The nanobody covers a patch on a Micrococcaceae DNA/RNA-binding protein where proline-containing loops run between an acidic strand and a helix bearing aromatic side chains. Every structure and outcome here reflects a computer's prediction of that interface, with nothing measured at the bench.

Target: MNTVRSPRRLPQRTCIGCRKQEDQPGLLRLALAPDGPGAVVVDLHRRMPGRGAWLHPDPQCMALAVKRRAFNRAFRGKVDSRAVESYFHARTTVQPESGSEN

Starting nanobody: EVQLVESGGGLVQPGGSLRLSCAASGRTSSVLVMAWFRQAPGQEREFVAGIIILTEKILYADSVRGRFTNSRDNSKNTLYLQMNSLRAEDTAVYYCAAGSNVRLRLLRRADGYDYWGQGTLVTVSS

Computed backbone of the complex, before any changes:
Amino acid sequence: MNTVRSPRRLPQRTCIGCRKQEDQPGLLRLALAPDGPGAVVVDLHRRMPGRGAWLHPDPQCMALAVKRRAFNRAFRGKVDSRAVESYFHARTTVQPESGSEN
Amino acid sequence: EVQLVESGGGLVQPGGSLRLSCAASGRTSSVLVMAWFRQAPGQEREFVAGIIILTEKILYADSVRGRFTNSRDNSKNTLYLQMNSLRAEDTAVYYCAAGSNVRLRLLRRADGYDYWGQGTLVTVSS
């Protein structure tokens, strides 16, 4: 299966962190958990129903989104972004091996 | 500073398979994209496959789609390239690349990557 259809005329979305536009395939979709009380989760496969928000897969954009309270704005209410924050930390925080630090 | 070490290259007959590995070490928290490139003698480096780590988005060059599978082990910071149905034109030095620029259009370009391994030779010959 081709993971990128056409590089021309792809839908553009605004990253809620840095507020810059990006082609949709280059962004992480966020959605409300179906059974949670306003918990925002990563919709990795883009199959979750409802309102979505878009975020660059970059910890700097995650940090900006937290600082700017962008999750509340994007989902029009008080929401819990901790699952998204944990997703980023789990995948970008790796302890360097001893002796490989320079 | 990020170090990338490729392994798994070798000599294989047409139709055969090889699995390449790329182990990343050092300040890997700054690694947001990884890719495989290859370079045949007299050619420029050519994109083979790439991944955006946080979205798990995988891209392939048209020439390898359906034959090669790119995957990553999050716990080991290791990128794999499973190469099946190998052909003579797949003969090249395969390089692992890593960087922090998550722009989709840059994933296919060598100048979008900050760190490079030393390469592993793949020879497909009868």

Numbering runs sequentially along each chain, without an antibody scheme. All swaps are in the binder. Each mutant is compared with the baseline, the best design so far, and its swaps are kept only if predicted binding improves.

Q: What does p.Ser29Thr do in CDR1?

A: Predicted binding is essentially unchanged. Serine grazes target Thr92, while threonine, with its extra methyl, rests against Thr92, Thr93 and Val94. That added contact seems to count for little.

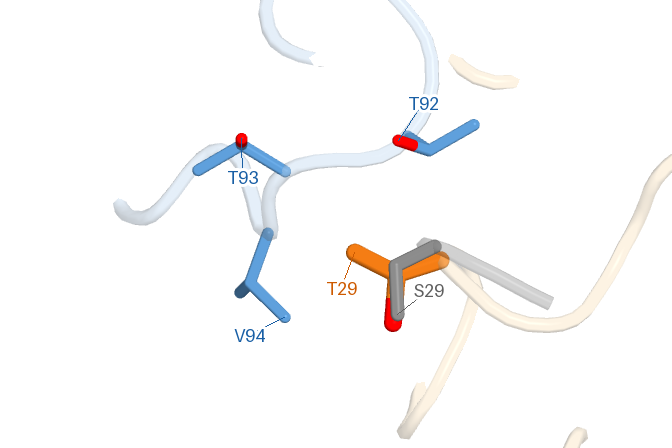
The p.Ser29Thr swap near Thr92, Thr93 and Val94, with the old side chain gray, the new one orange and target residues blue. These views use one predicted model apiece and draw its polar contacts as dashes; the description keeps to bonds found in a majority of the models.

Q: How does p.Leu32Phe, also in CDR1, fare?

A: It is predicted to be neutral. The ring keeps leucine's contacts with target Asp58 and Pro59 and reaches Phe88 and Thr92. Binder Leu54 loses Thr92, however, so the gains may partly be a redistribution.

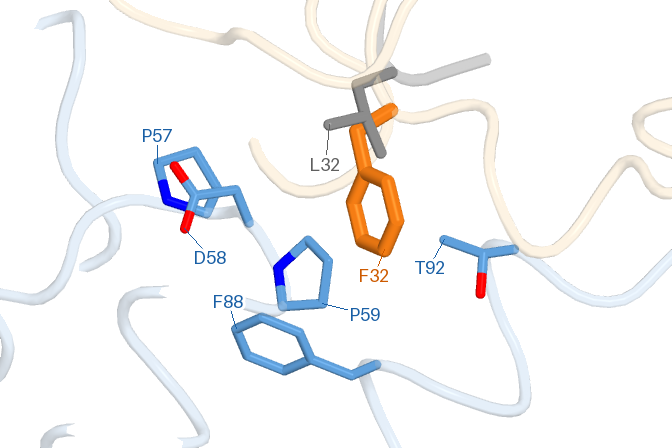
The p.Leu32Phe swap with target Pro57, Asp58, Pro59, Phe88 and Thr92.

Q: What about p.Ser29Asn?

A: Predicted binding stays about the same. Asparagine only brushes target Thr92, Thr93 and Val94. Like threonine, it suggests a peripheral position that tolerates small polar residues.

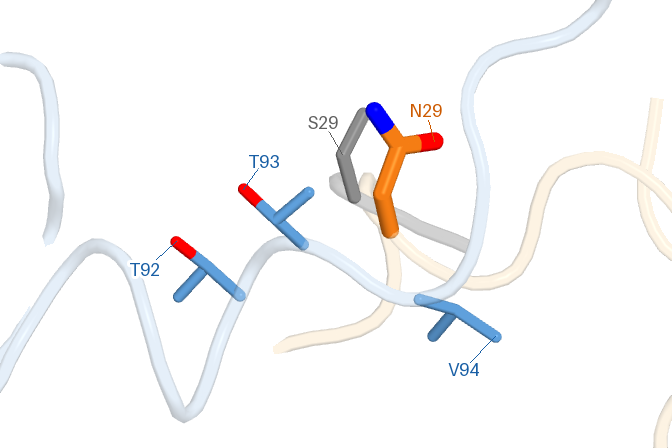
The p.Ser29Asn swap beside target Thr92, Thr93 and Val94.

Q: What follows from p.Leu59Phe in CDR2?

A: Predicted binding is greatly reduced, and the mutant cannot be placed reliably on the target. Leucine has no lasting target contact here, so the contacts leave this unexplained.

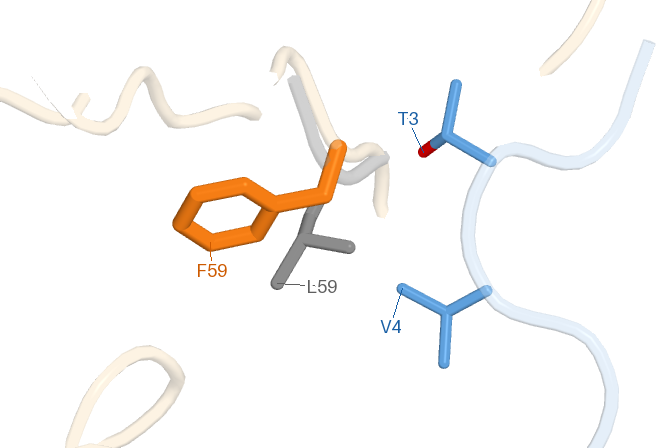
The p.Leu59Phe mutant overlaid on the baseline pose, with target Thr3 and Val4.

Q: How does CDR3 take p.Arg103Phe?

A: The swap is predicted to be deleterious. Arginine forms a salt bridge with target Glu22, whereas phenylalanine lies against His56. An uncharged ring is probably a poor substitute for a positive charge beside this acidic strand.

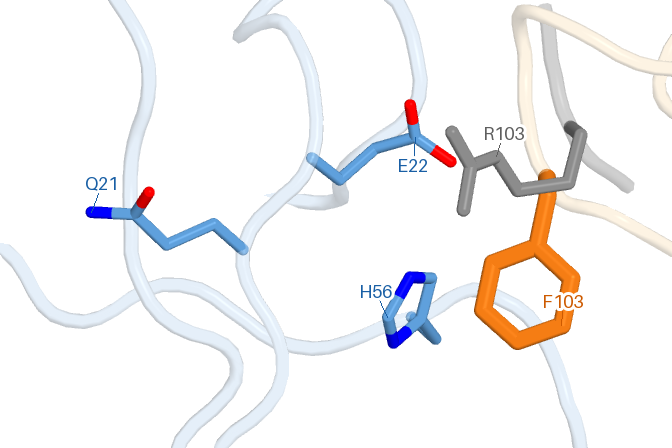
The p.Arg103Phe swap with target Gln21, Glu22 and His56.

Q: What happens with p.Leu32Asp?

A: It is predicted to be strongly deleterious, leaving no dependable binding pose. Aspartate would replace a hydrophobic contact with target Pro59 and put a negative charge beside Asp58. Since phenylalanine is tolerated, the position appears to favor nonpolar side chains.

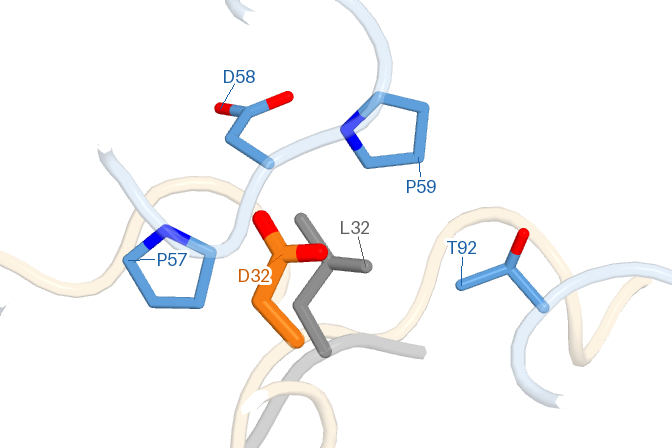
The p.Leu32Asp mutant overlaid on the baseline pose, with target Pro57, Asp58, Pro59 and Thr92.

Q: What is the effect of p.Leu104His in CDR3?

A: Predicted binding is improved, making this the new baseline. Histidine keeps leucine's contacts with target Pro25 and Gly26 and hydrogen-bonds to Asp23, while its backbone bonds to Glu22. A ring that offers both a flat face and polar nitrogens plausibly suits this junction of loop and acidic strand.

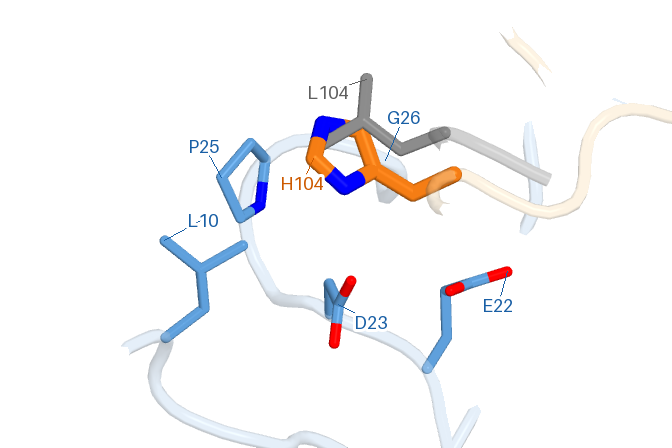
The p.Leu104His swap with target Leu10, Glu22, Asp23, Pro25 and Gly26.

Q: And p.Leu54Trp in CDR2?

A: Predicted binding is sharply reduced, and the placement becomes uncertain. Leucine nestles among target Pro57, Tyr87 and Phe88, with its backbone hydrogen-bonded to Tyr87. Tryptophan is probably too bulky for that hydrophobic niche.

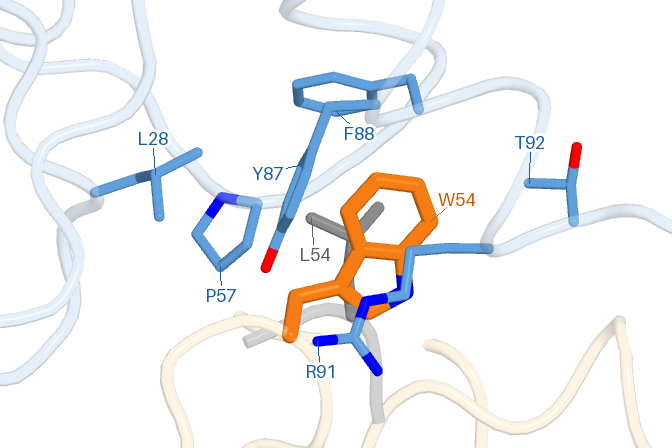
The p.Leu54Trp swap with target Leu28, Pro57, Tyr87, Phe88, Arg91 and Thr92.

Q: What does p.Arg105Ile do in CDR3?

A: This mutant has reduced predicted binding. Arginine lightly contacts target Asp23, but isoleucine makes no consistent contact. Losing a positive charge near the acidic strand may be the cost, even though binder Glu56 gains a salt bridge with target Arg91.

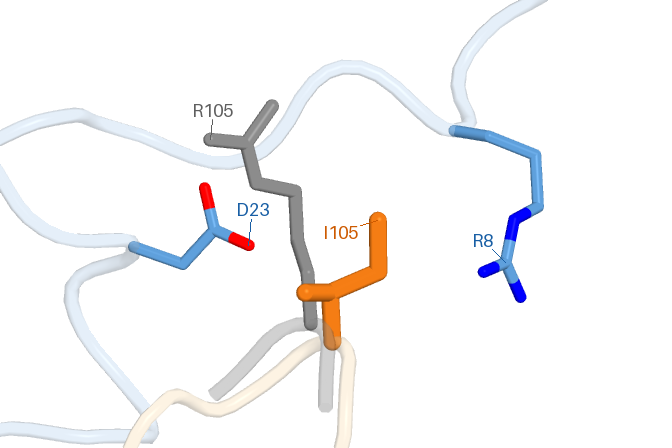
The p.Arg105Ile swap near target Arg8 and Asp23.

Q: How does p.Thr55Asn fare in CDR2?

A: It is predicted to be beneficial and joins the baseline. Asparagine preserves threonine's contacts with target Leu28 and Pro57 and adds a hydrogen bond to the backbone of Pro25. Its amide likely reaches a polar partner that the shorter threonine misses.

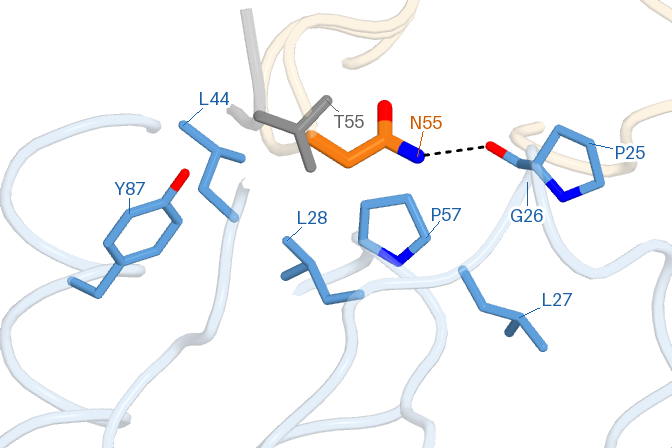
The p.Thr55Asn swap with target Pro25, Gly26, Leu27, Leu28, Leu44, Pro57 and Tyr87.

Q: What comes of p.Val102Leu in CDR3?

A: The swap is predicted to be severely deleterious, and no trustworthy pose emerges. Valine sits against target His56 and Pro57. Leucine is also hydrophobic but longer and differently branched, which suggests a tight shape requirement.

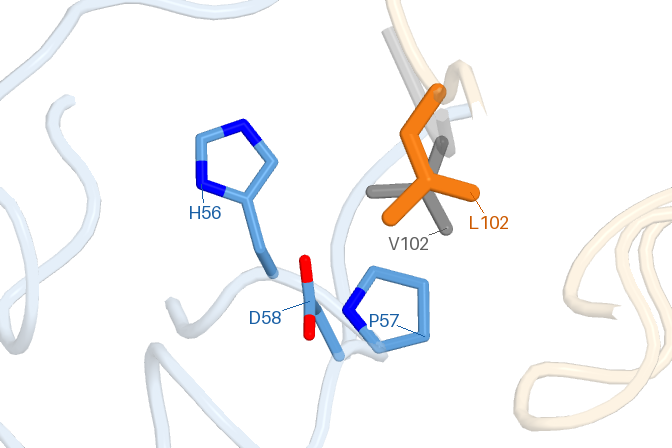
The p.Val102Leu swap beside target His56, Pro57 and Asp58.

Q: What about p.Arg108Leu, further along CDR3?

A: Predicted binding is reduced. Neither side chain holds a contact with the target, and binder Glu56 newly meets target Leu44. These contacts do not account for the decline.

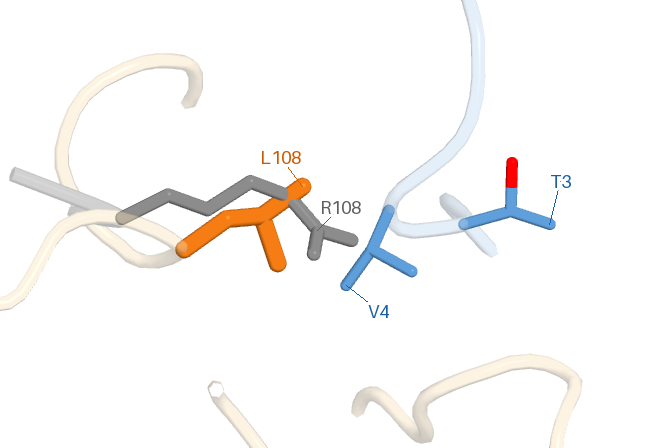
The p.Arg108Leu swap with target Thr3 and Val4.

Q: What happens with p.Lys57Tyr + p.Arg108Leu, in CDR2 and CDR3?

A: Predicted binding is improved, and both swaps enter the baseline. Tyrosine lies against target Pro25, as lysine did, but the pose shifts and engages the target's N-terminal tail. Binder Leu108 and framework Phe47 now meet target Val4, and framework Glu46 hydrogen-bonds to Asn2.

Because p.Arg108Leu alone is predicted to be deleterious, its effect may depend on context. The tyrosine swap is not tested alone, so the gain belongs to the pair.

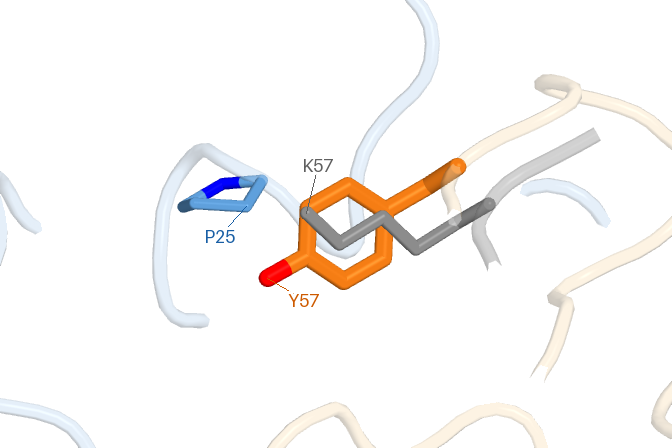
The p.Lys57Tyr swap beside target Pro25.

Q: How does p.Leu54Phe fare?

A: Predicted binding is greatly reduced. Leucine contacts target Pro57, Pro59, Phe88, Arg91 and Thr92, and its backbone bonds to Tyr87. Phenylalanine keeps Pro57 but leaves the helix for Gly26, Leu27 and Leu28. The pose shifts, and binder Leu32 loses target Asp58 and Pro59. As with tryptophan, an aromatic ring seems not to fit leucine's niche.

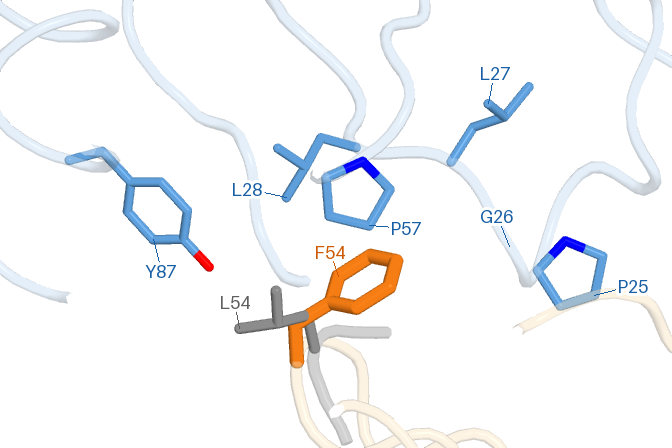
The p.Leu54Phe swap, with the baseline overlaid on the new pose, near target Pro25, Gly26, Leu27, Leu28, Pro57 and Tyr87.

Q: What does p.Tyr57Phe + p.Ser100Asp do, across CDR2 and CDR3?

A: The pair is predicted to be deleterious. Phenylalanine retains target Pro25, and aspartate, like serine, only skims Asp58. Binder Glu46 and Ser63 lose their hydrogen bonds to target Asn2. The missing tyrosine hydroxyl or repulsion between the aspartates could be responsible, but the two cannot be separated here.

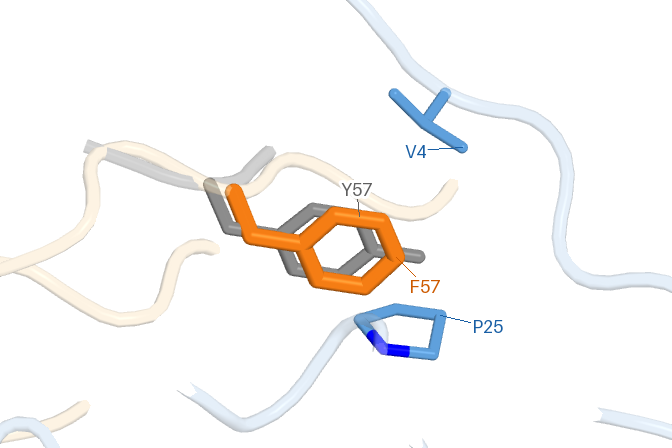
The p.Tyr57Phe swap with target Val4 and Pro25.

Q: What is the effect of p.Leu108Ile?

A: Predicted binding is effectively unchanged. Both side chains touch target Val4, so this hydrophobic contact appears to accept either branching pattern.

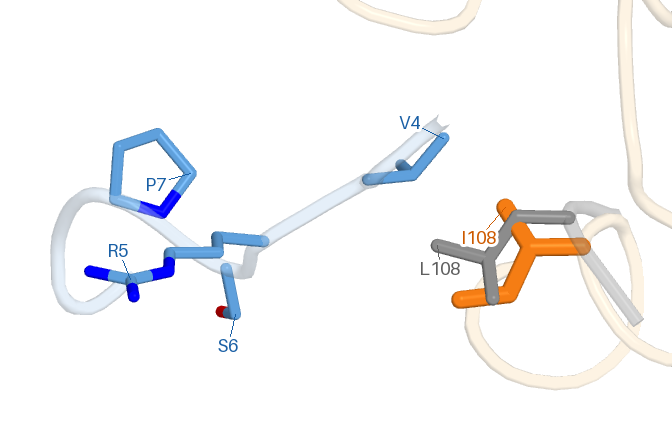
The p.Leu108Ile swap near target Val4, Arg5, Ser6 and Pro7.

Q: And p.Thr28Met in CDR1?

A: It is predicted to be neutral. Threonine's faint contact with target Val94 disappears, as does the hydrogen bond from binder Glu46 to target Asn2. Neither seems essential by itself.

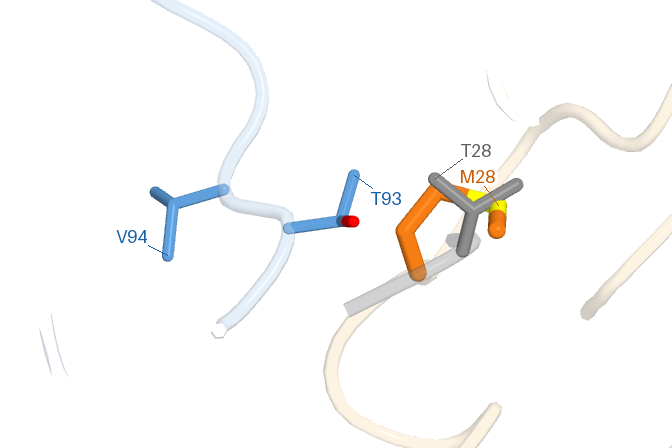
The p.Thr28Met swap near target Thr93 and Val94.

Q: What follows from p.Gly26His in CDR1?

A: The mutant leaves predicted binding about unchanged. Neither residue maintains a target contact. Binder Leu54 loses target Pro59, and binder Arg103 loses its bonds to target Gln21 and Glu22, a caution against reading too much into any one modelled bond.

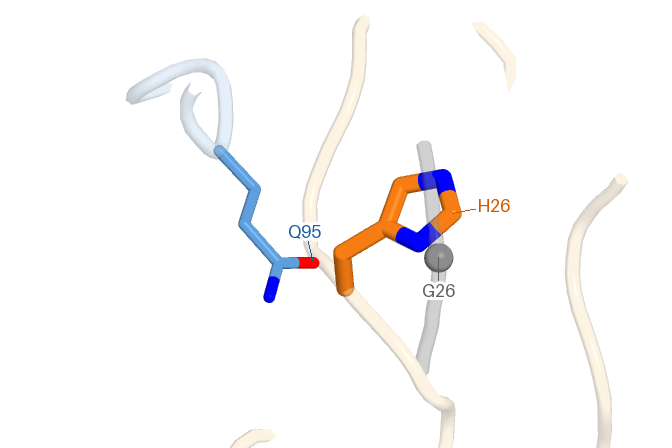
The p.Gly26His swap, with the baseline overlaid on the new pose, near target Gln95.

Q: How does p.Tyr57Leu fare?

A: Predicted binding is reduced. Leucine still touches target Pro25, while binder Arg103 loses its hydrogen bond to the target's Gln21 backbone. Aromatic rings often stack well on proline, which may favor tyrosine, though the contacts do not settle the cause.

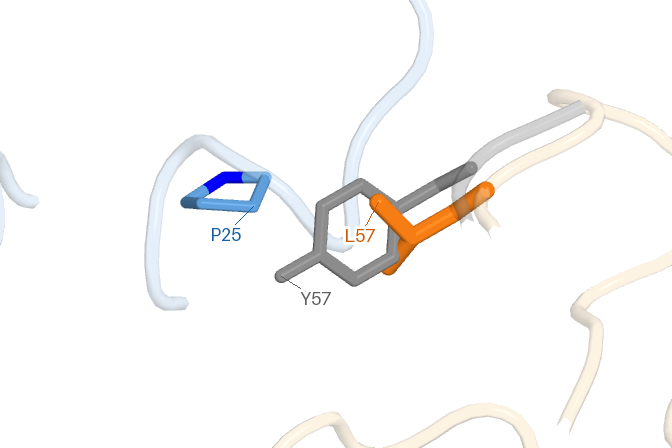
The p.Tyr57Leu swap beside target Pro25.

The best design overall is p.Thr55Asn + p.Lys57Tyr + p.Leu104His + p.Arg108Leu. Its predicted binding is greatly improved over the start, and its interface is modelled with confidence.

Final nanobody: EVQLVESGGGLVQPGGSLRLSCAASGRTSSVLVMAWFRQAPGQEREFVAGIIILNEYILYADSVRGRFTNSRDNSKNTLYLQMNSLRAEDTAVYYCAAGSNVRHRLLLRADGYDYWGQGTLVTVSS

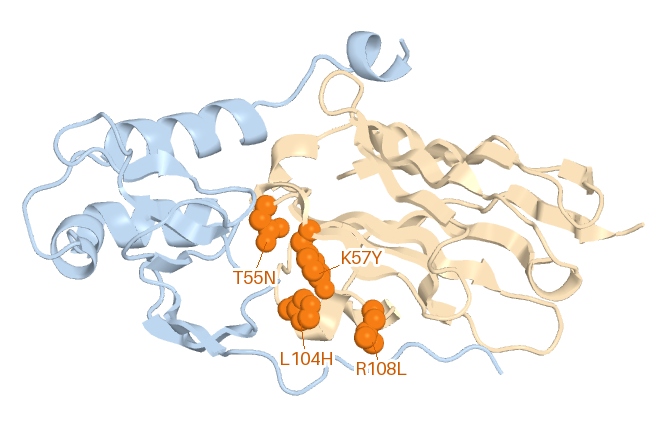
The whole final complex, with the target pale blue, the binder pale orange and side chains that differ from the start as orange spheres.

For this target, the predictions favor a closely fitted hydrophobic center. Binder Leu54 sits between target Pro57 and the helix carrying Tyr87 and Phe88, binder Val102 meets His56 and Pro57, and a nonpolar residue at binder position 32 covers Pro59.

Around that center, they favor polar partners: binder Arg103, His104 and Arg105 facing target Glu22 and Asp23, and binder Asn55 bonding to the backbone of Pro25 and Leu27. Binder Tyr57 on target Pro25 is favored together with leucine or isoleucine at binder position 108 on Val4, in a pose where the framework also holds the target's tail.

The swaps to avoid, according to the predictions, are aromatics at binder position 54, leucine at 102 or 57, aspartate at 32, phenylalanine at 59, and hydrophobic replacements for Arg103 or Arg105. Those tried at binder positions 26, 28 and 29 offer no predicted gain.